Designing a nanobody against a bacterial ASCH domain-containing protein

Our target is an ASCH domain-containing protein from bacteria: MRRMSFALTKEQVKNQSKNVTRRQGWANLKPGDLVQPVEKCMGLKKGEKQKLIGGPIRILSNRPEPVDAIRISKNECVREGFPDWTAREFIALYCATNKIKPGDTCNRIHFEYVNPL

Our starting nanobody, numbered sequentially along the chain, is: QVQLVESGGALVQPGGSLRLSCAASGFIFGDLAARWYRQAPGKEREWVAYIMYIIGETSYEDSVKGRFTISRDDARNTVYLQMNSLKPEDTAVYYCAKAYTTRDGSYKTSWGQGTQVTVSS

Folding the sequences together gives this model.
Amino acid sequence: MRRMSFALTKEQVKNQSKNVTRRQGWANLKPGDLVQPVEKCMGLKKGEKQKLIGGPIRILSNRPEPVDAIRISKNECVREGFPDWTAREFIALYCATNKIKPGDTCNRIHFEYVNPL
Amino acid sequence: QVQLVESGGALVQPGGSLRLSCAASGFIFGDLAARWYRQAPGKEREWVAYIMYIIGETSYEDSVKGRFTISRDDARNTVYLQMNSLKPEDTAVYYCAKAYTTRDGSYKTSWGQGTQVTVSS
Repeated sequence: MRRMSFALTKEQVKNQSKNVTRRQGWANLKPGDLVQPVEKCMGLKKGEKQKLIGGPIRILSNRPEPVDAIRISKNECVREGFPDWTAREFIALYCATNKIKPGDTCNRIHFEYVNPL
Repeated sequence: QVQLVESGGALVQPGGSLRLSCAASGFIFGDLAARWYRQAPGKEREWVAYIMYIIGETSYEDSVKGRFTISRDDARNTVYLQMNSLKPEDTAVYYCAKAYTTRDGSYKTSWGQGTQVTVSS
């Protein structure tokens, strides 16, 4: 089972309010795939276990799209776990973190929780 | 927890100026963004301005662009909204919000209680 890191939105994955994540480098996830959310994927010390964030998620869709396509629906920031952010704020954060531009492509990954709260 | 206190709201005449302050207290592990929102009576809260701390980027809602300026003073842990050329349409309760990281790497958002700005002759 592949592991996906959630740091900023750790709490939104824990309480299951987040169900979309935009990523770089995850183009090969397919509908039906299982992924385990974790707090940290890299920088683990020898013998250190990854901290799991709840149970597995199931991939529902994975679509390439421009980062700024998040503007199409008002609920997209809520789905990303940023319910009080504008699309402008999300785009600025995402692009700064990933060192890309708003017109650049990301993978929009929609998922569900295997064991809902 | 991080607490935010806005100040500087007042009654002013059209064409006047105000500077709003948003002072943060409590522990902030890392700043992500600060923003101003406003809410007029009977209307939904609307975004006014933001500043992204990492890249220093600022942005403004179209109706306030050129009139309002968001800024920060890190030594005082305070964010400002300078409002010039005020119009009656700017009458609202103004809210400050900050997004920041906690020690465990997650993000949180805190909101202030709001400060009333009234633009009327």

All the structures and binding effects here are computed rather than measured.

We begin with Y107W in the nanobody's CDR3. Tyr107 lies against the target's Leu8 and Phe82, pairs backbones with Leu8, and hydrogen-bonds to the backbone of Gly81. The design ranks lower than the start, which remains our reference, the best design so far. No reliable binding pose emerges, perhaps because tryptophan is bulkier and lacks tyrosine's hydroxyl.

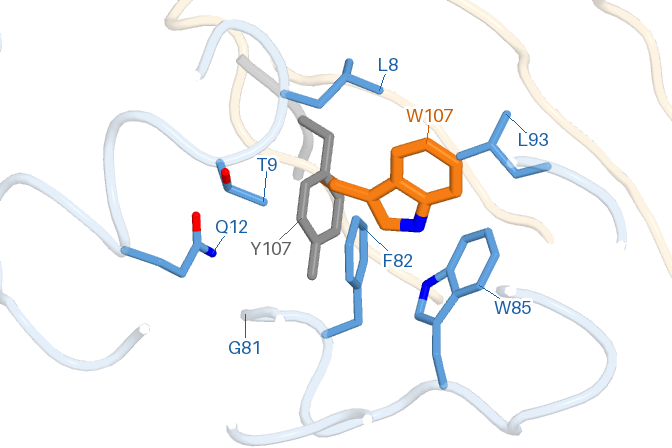
Y107W is shown with the old side chain in gray, the new one in orange, and target residues, including Leu8, Gly81 and Phe82, in blue. Here and below, any dashes link polar atoms that lie close in one sampled model; the text goes by what most predictions agree on, which may be fewer bonds.

Next, S106H/Y107Q changes the same tyrosine along with Ser106, which grazes the target's Ala7, Leu8, Lys10 and Glu11. This is expected to be a weaker binder. Its placement is uncertain, but glutamine, though able to hydrogen-bond, has no ring to offer Leu8 and Phe82.

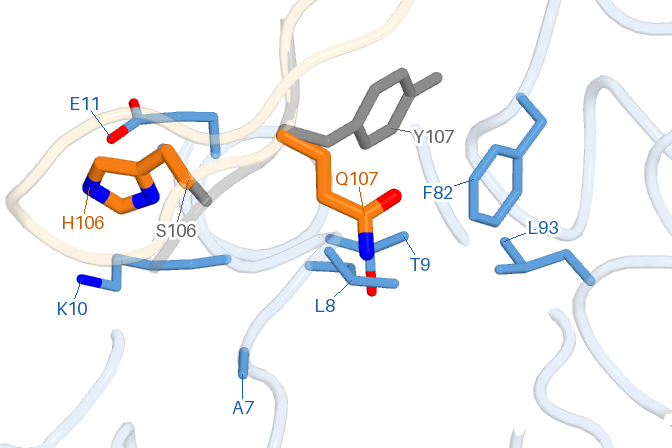
S106H/Y107Q is overlaid on the reference pose near target Leu8, Lys10 and Phe82.

L32D/Y107W/T109A alters Tyr107 together with CDR1's Leu32, which brushes target Leu8, and CDR3's Thr109, which touches and hydrogen-bonds to target Asp84. It ranks lower, with no dependable pose. Y107W is unfavorable by itself, so we learn little about its companions.

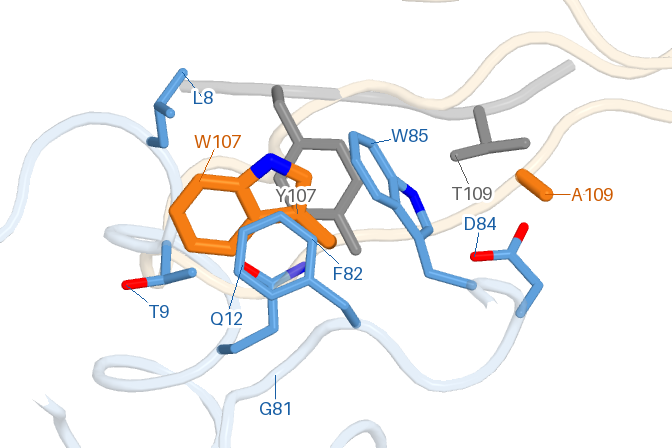
Y107W and T109A are overlaid on the reference pose near target Leu8, Phe82 and Asp84.

Now take R35K in CDR1. Arg35 rests against the target's Trp85 and Glu89 and forms a salt bridge with the latter. The design ranks about the same, and we keep arginine. Lysine preserves the bridge and trades the Trp85 contact for a hydrogen bond to the backbone of target Asp84, suggesting that positive charge matters more here than exact shape.

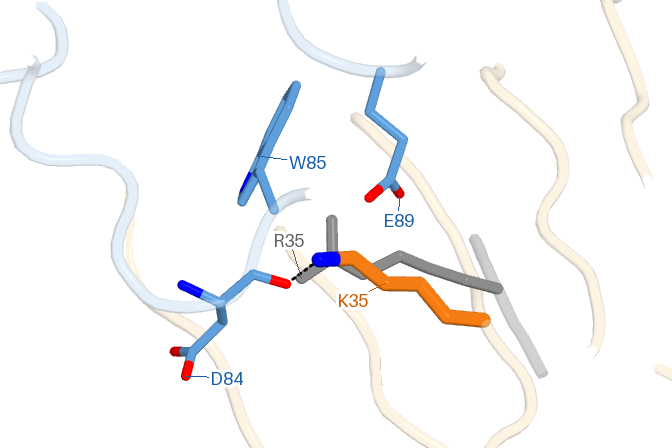
R35K appears with target Asp84, Trp85 and Glu89.

In M52F/Y107N, we change CDR2's Met52, which leans on Ala92 and Leu93 in a target helix, and the tyrosine beside target Leu8 and Phe82. We expect a weaker binder. The complex cannot be modelled with confidence. Losing the tyrosine ring is a plausible cause, although Phe52 may contribute.

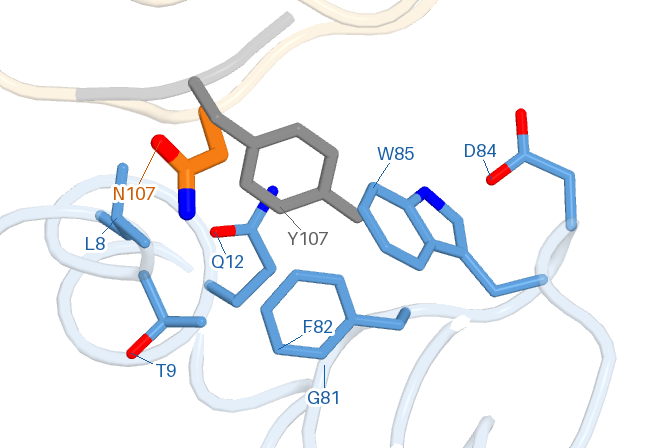
Y107N is overlaid on the reference pose near target Leu8, Gly81 and Phe82.

A33V changes a CDR1 alanine that makes no consistent contact with the target. This design ranks far higher and becomes the reference. Val33 reaches target Trp85, as the nanobody's Leu32 now does, while Arg35 gives up that contact. In CDR3, Asp104 also settles against target Lys10. Here a single mutation earns the credit, probably because valine's extra methyl groups fill a gap beside the tryptophan ring.

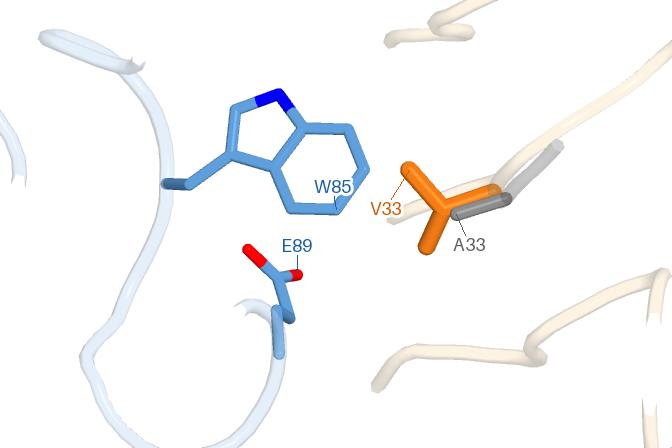
A33V is shown beside target Trp85 and Glu89.

V33Q/R103P replaces that valine on target Trp85, plus CDR3's Arg103, which has no lasting target contact. It ranks lower. Gln33 touches Trp85 and Glu89, and the framework's Tyr37 and Trp47 gain contacts, but Asp104 no longer nestles against target Lys10 and Thr109 loses its hydrogen bond to target Asp84. A polar amide may suit the tryptophan less well, or proline may strain CDR3.

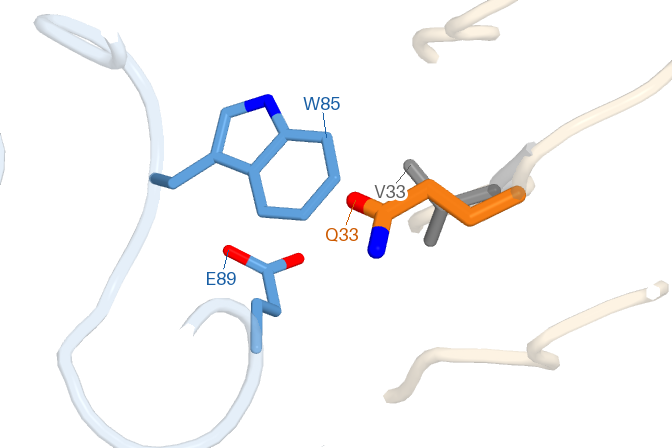
V33Q is shown beside target Trp85 and Glu89.

With I55T/S106G, we change CDR2's Ile55, which sits against target Ala96, and Ser106, which now sits against target Lys10. The result is expected to be a stronger binder, and both mutations carry forward. The new residues only skim the target, and Thr109 loses its hydrogen bond to target Asp84, so the contacts do not explain the gain. Glycine may let CDR3 adopt a more comfortable backbone shape.

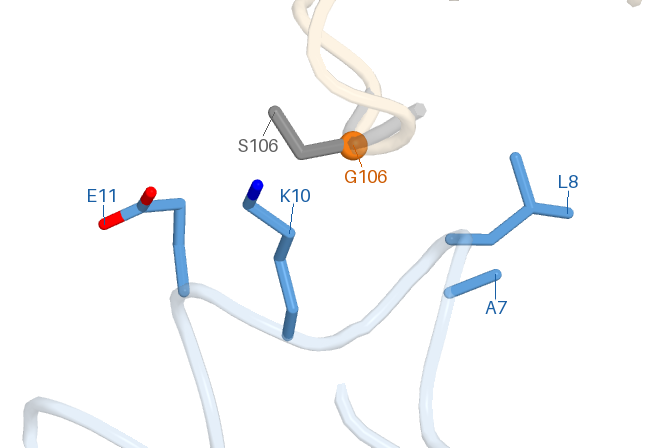
S106G appears with target Ala7, Leu8, Lys10 and Glu11.

L32I/A99V alters a CDR1 residue and a CDR3 residue that both touch target Trp85. It ranks lower than the new reference. Both replacements keep that contact, and Ile32 adds target Leu8, but Val33 loses Trp85 and Tyr107 loses its backbone pairing with Leu8. Side chains that branch close to the backbone may crowd this spot.

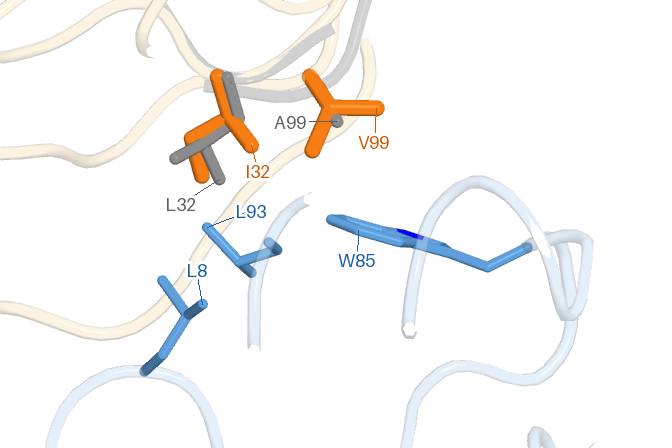
L32I/A99V is drawn with target Leu8, Trp85 and Leu93.

Consider E57I/G105E. Glu57 in CDR2 brushes target Ala92, while Gly105 in CDR3 shares a backbone hydrogen bond with target Leu8. This is expected to be a much weaker binder. Ile57 finds no stable contact, and Glu105 loses the hydrogen bond, only grazing the target's Lys10 and Glu11. Adding negative charge near Glu11 may hurt, as may removing it near target Arg88.

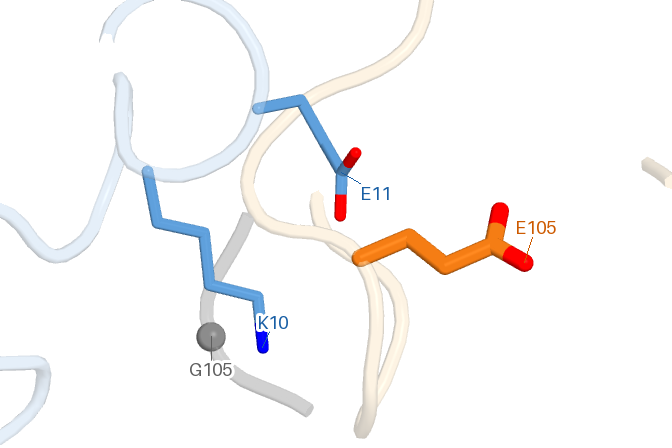
G105E appears near target Lys10 and Glu11, with the reference overlaid on the new pose.

E57F/T101I/Y107V changes Glu57 and CDR3's Thr101, which lightly touch target Ala92 and Leu8 respectively, and Tyr107, with its ring on target Leu8 and Phe82. The design ranks far lower and has no trustworthy pose. Valine offers neither ring nor hydroxyl, a likely cost, though we cannot separate the three mutations.

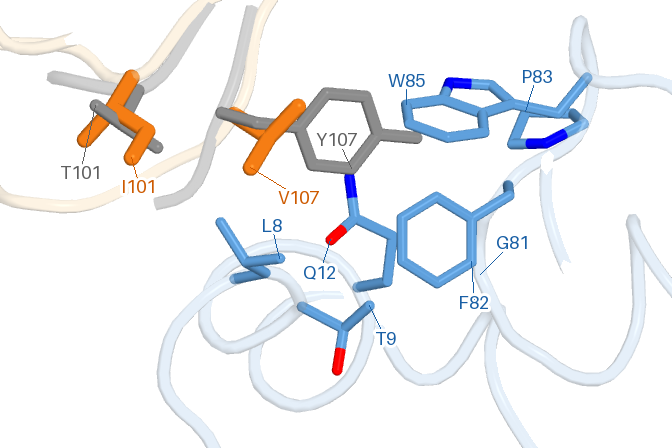
T101I and Y107V are overlaid on the reference pose near target Leu8, Phe82 and Trp85.

Now to Y50R/T55V/A99S. In CDR2, Tyr50 lies against target Arg88 and Glu89, and Thr55 skims target Ala92 and Ala96. In CDR3, Ala99 touches target Trp85. This combination ranks higher and takes over as the reference. Arg50 forms a salt bridge with Glu89, despite the like charge of Arg88 nearby, and Ser99 adds a hydrogen bond to its Trp85 contact. Val55 stays peripheral, while the nanobody's Ile54 replaces Met52 against target Leu93. The new polar interactions plausibly account for the gain, but neither is tested alone.

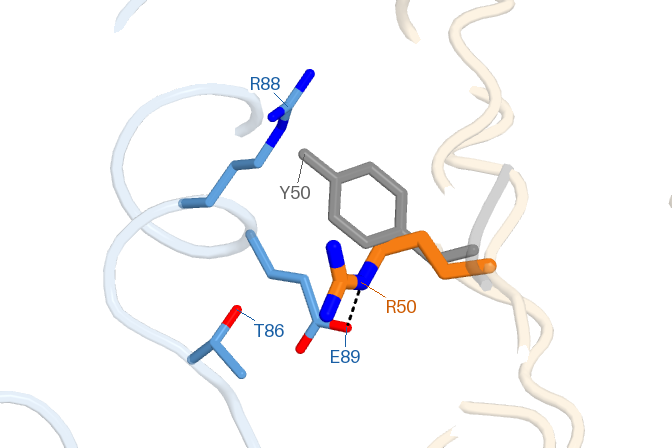
Y50R is shown with target Thr86, Arg88 and Glu89.

L32I/G106S changes Leu32, on target Trp85, and Gly106, which grazes target Ala7, Leu8 and Lys10. A weaker binder is expected. Ile32 touches target Trp85 and Leu93, Ser106 meets Lys10, and Asp104 gains a salt bridge to that lysine. However, Val33 loses Trp85 and Ile54 loses Leu93. Both designs containing Ile32 lose the Val33 contact, which suggests that these neighbors compete for room.

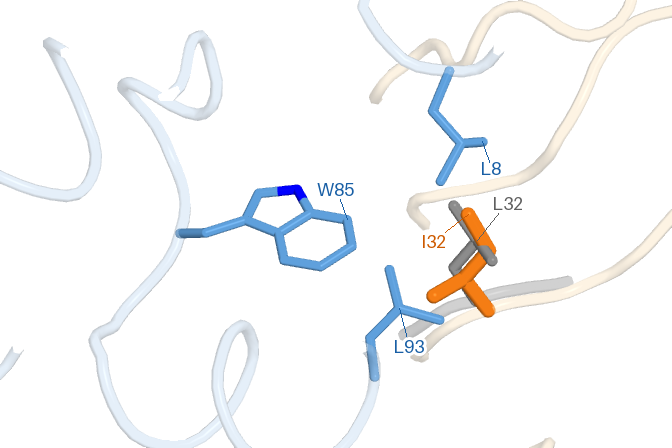
L32I is drawn with target Leu8, Trp85 and Leu93.

R35I/T109I replaces Arg35, salt-bridged to target Glu89, and Thr109, now in only glancing contact with target Trp85. It ranks far lower. We have no convincing pose to inspect, but since lysine is tolerated at position 35, loss of the positive charge is a reasonable suspect.

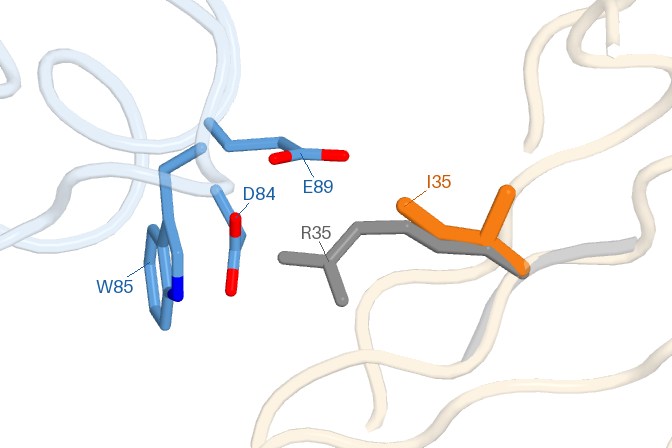
R35I is overlaid on the reference pose near target Asp84, Trp85 and Glu89.

In S59T/G105Y, we change CDR2's Ser59, which hydrogen-bonds to target Arg88, and Gly105, which in this reference only skims target Ala7, Leu8 and Lys10. The ranking is essentially unchanged, so the reference stays. Thr59 rests against Arg88 without the hydrogen bond, Tyr105 remains at the margin, and Asp104 gains a salt bridge to Lys10. Position 105 apparently has room for a large, uncharged side chain.

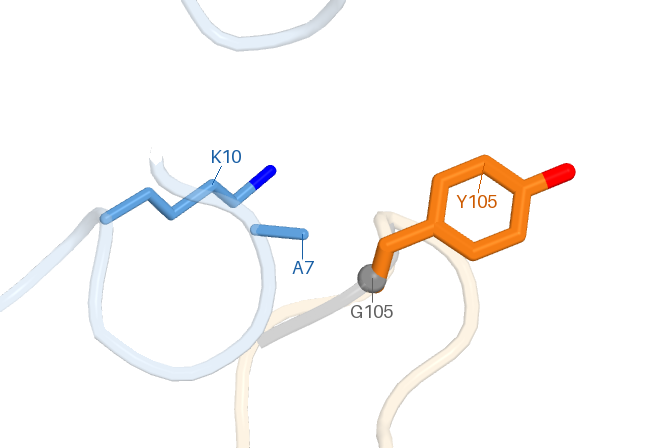
G105Y appears beside target Ala7 and Lys10.

D31P/R50Y/G106S alters CDR1's Asp31, which has no regular target contact, Arg50, bridged to target Glu89, and Gly106, which brushes the target around Lys10. This design ranks lower. Pro31 stays off the interface, Ser106 meets Lys10, and Tyr50 touches target Arg88 and Glu89 without a salt bridge. The nanobody's Trp47 gains contacts, Met52 shifts from target Glu89 to Leu93, and Ile54 leaves the helix. The lost bridge may matter, and so may the loss of glycine's flexibility.

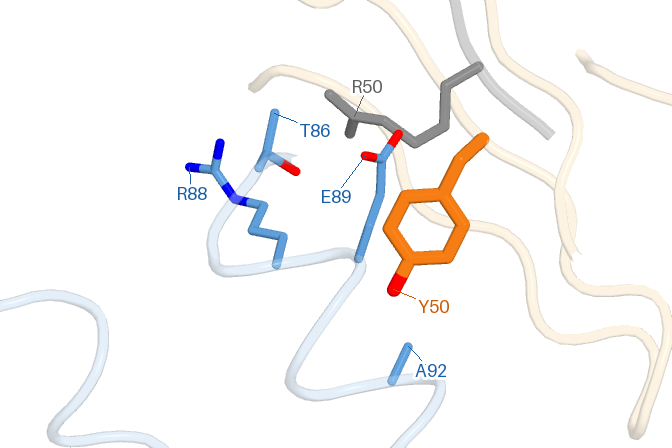
R50Y is shown with target Thr86, Arg88, Glu89 and Ala92.

V55T/T101L changes two lightly engaged residues, Val55 by target Ala92 and Ala96, and Thr101 by target Leu8. We expect a much weaker binder. Both replacements remain marginal, and Ile54 loses target Leu93, which hardly explains so large a drop. Thr55 appears in an earlier reference, so suspicion leans toward Leu101, without proof.

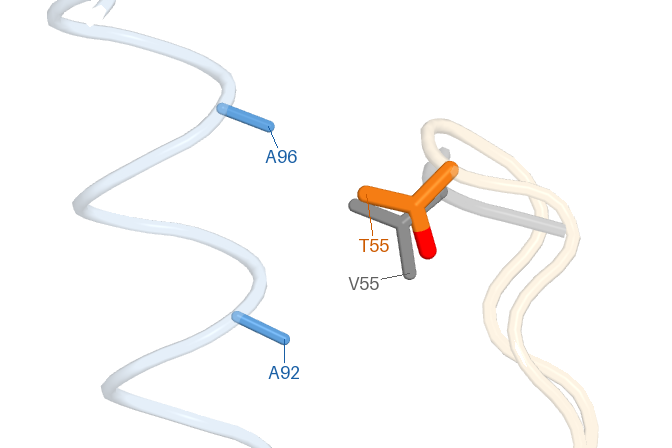
V55T appears beside target Ala92 and Ala96.

The best design overall is therefore A33V/Y50R/I55V/A99S/S106G, which is expected to be a far stronger binder than the start and has a confidently predicted interface: QVQLVESGGALVQPGGSLRLSCAASGFIFGDLVARWYRQAPGKEREWVARIMYIVGETSYEDSVKGRFTISRDDARNTVYLQMNSLKPEDTAVYYCAKSYTTRDGGYKTSWGQGTQVTVSS

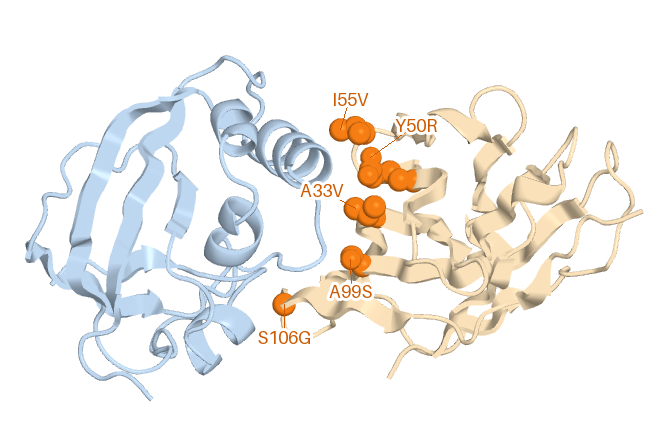
The whole complex is shown with the target in pale blue, the nanobody in pale orange, and side chains that differ from the start as orange spheres.

So what does this target want from a binder? The predictions favor a snug surround for its Trp85, made of the nanobody's Leu32, a compact hydrophobic Val33 and a small, hydrogen-bonding Ser99, with the clearest evidence for valine. They favor positive charges at binder positions 35 and 50 facing target Glu89, and tyrosine at 107 to engage target Leu8, Gly81 and Phe82. In supporting roles, the binder's Ile54 covers target Leu93 and Ala96, while Glu57 and Ser59 offer target Arg88 a salt bridge and a hydrogen bond. Glycine seems preferable at 106.

The predictions argue against replacing the binder's Tyr107, even with tryptophan. More tentatively, because these mutations come in combinations, they disfavor removing the charge at 35, crowding Val33 with Ile32 or Val99, and placing glutamine at 33, leucine at 101 or glutamate at 105.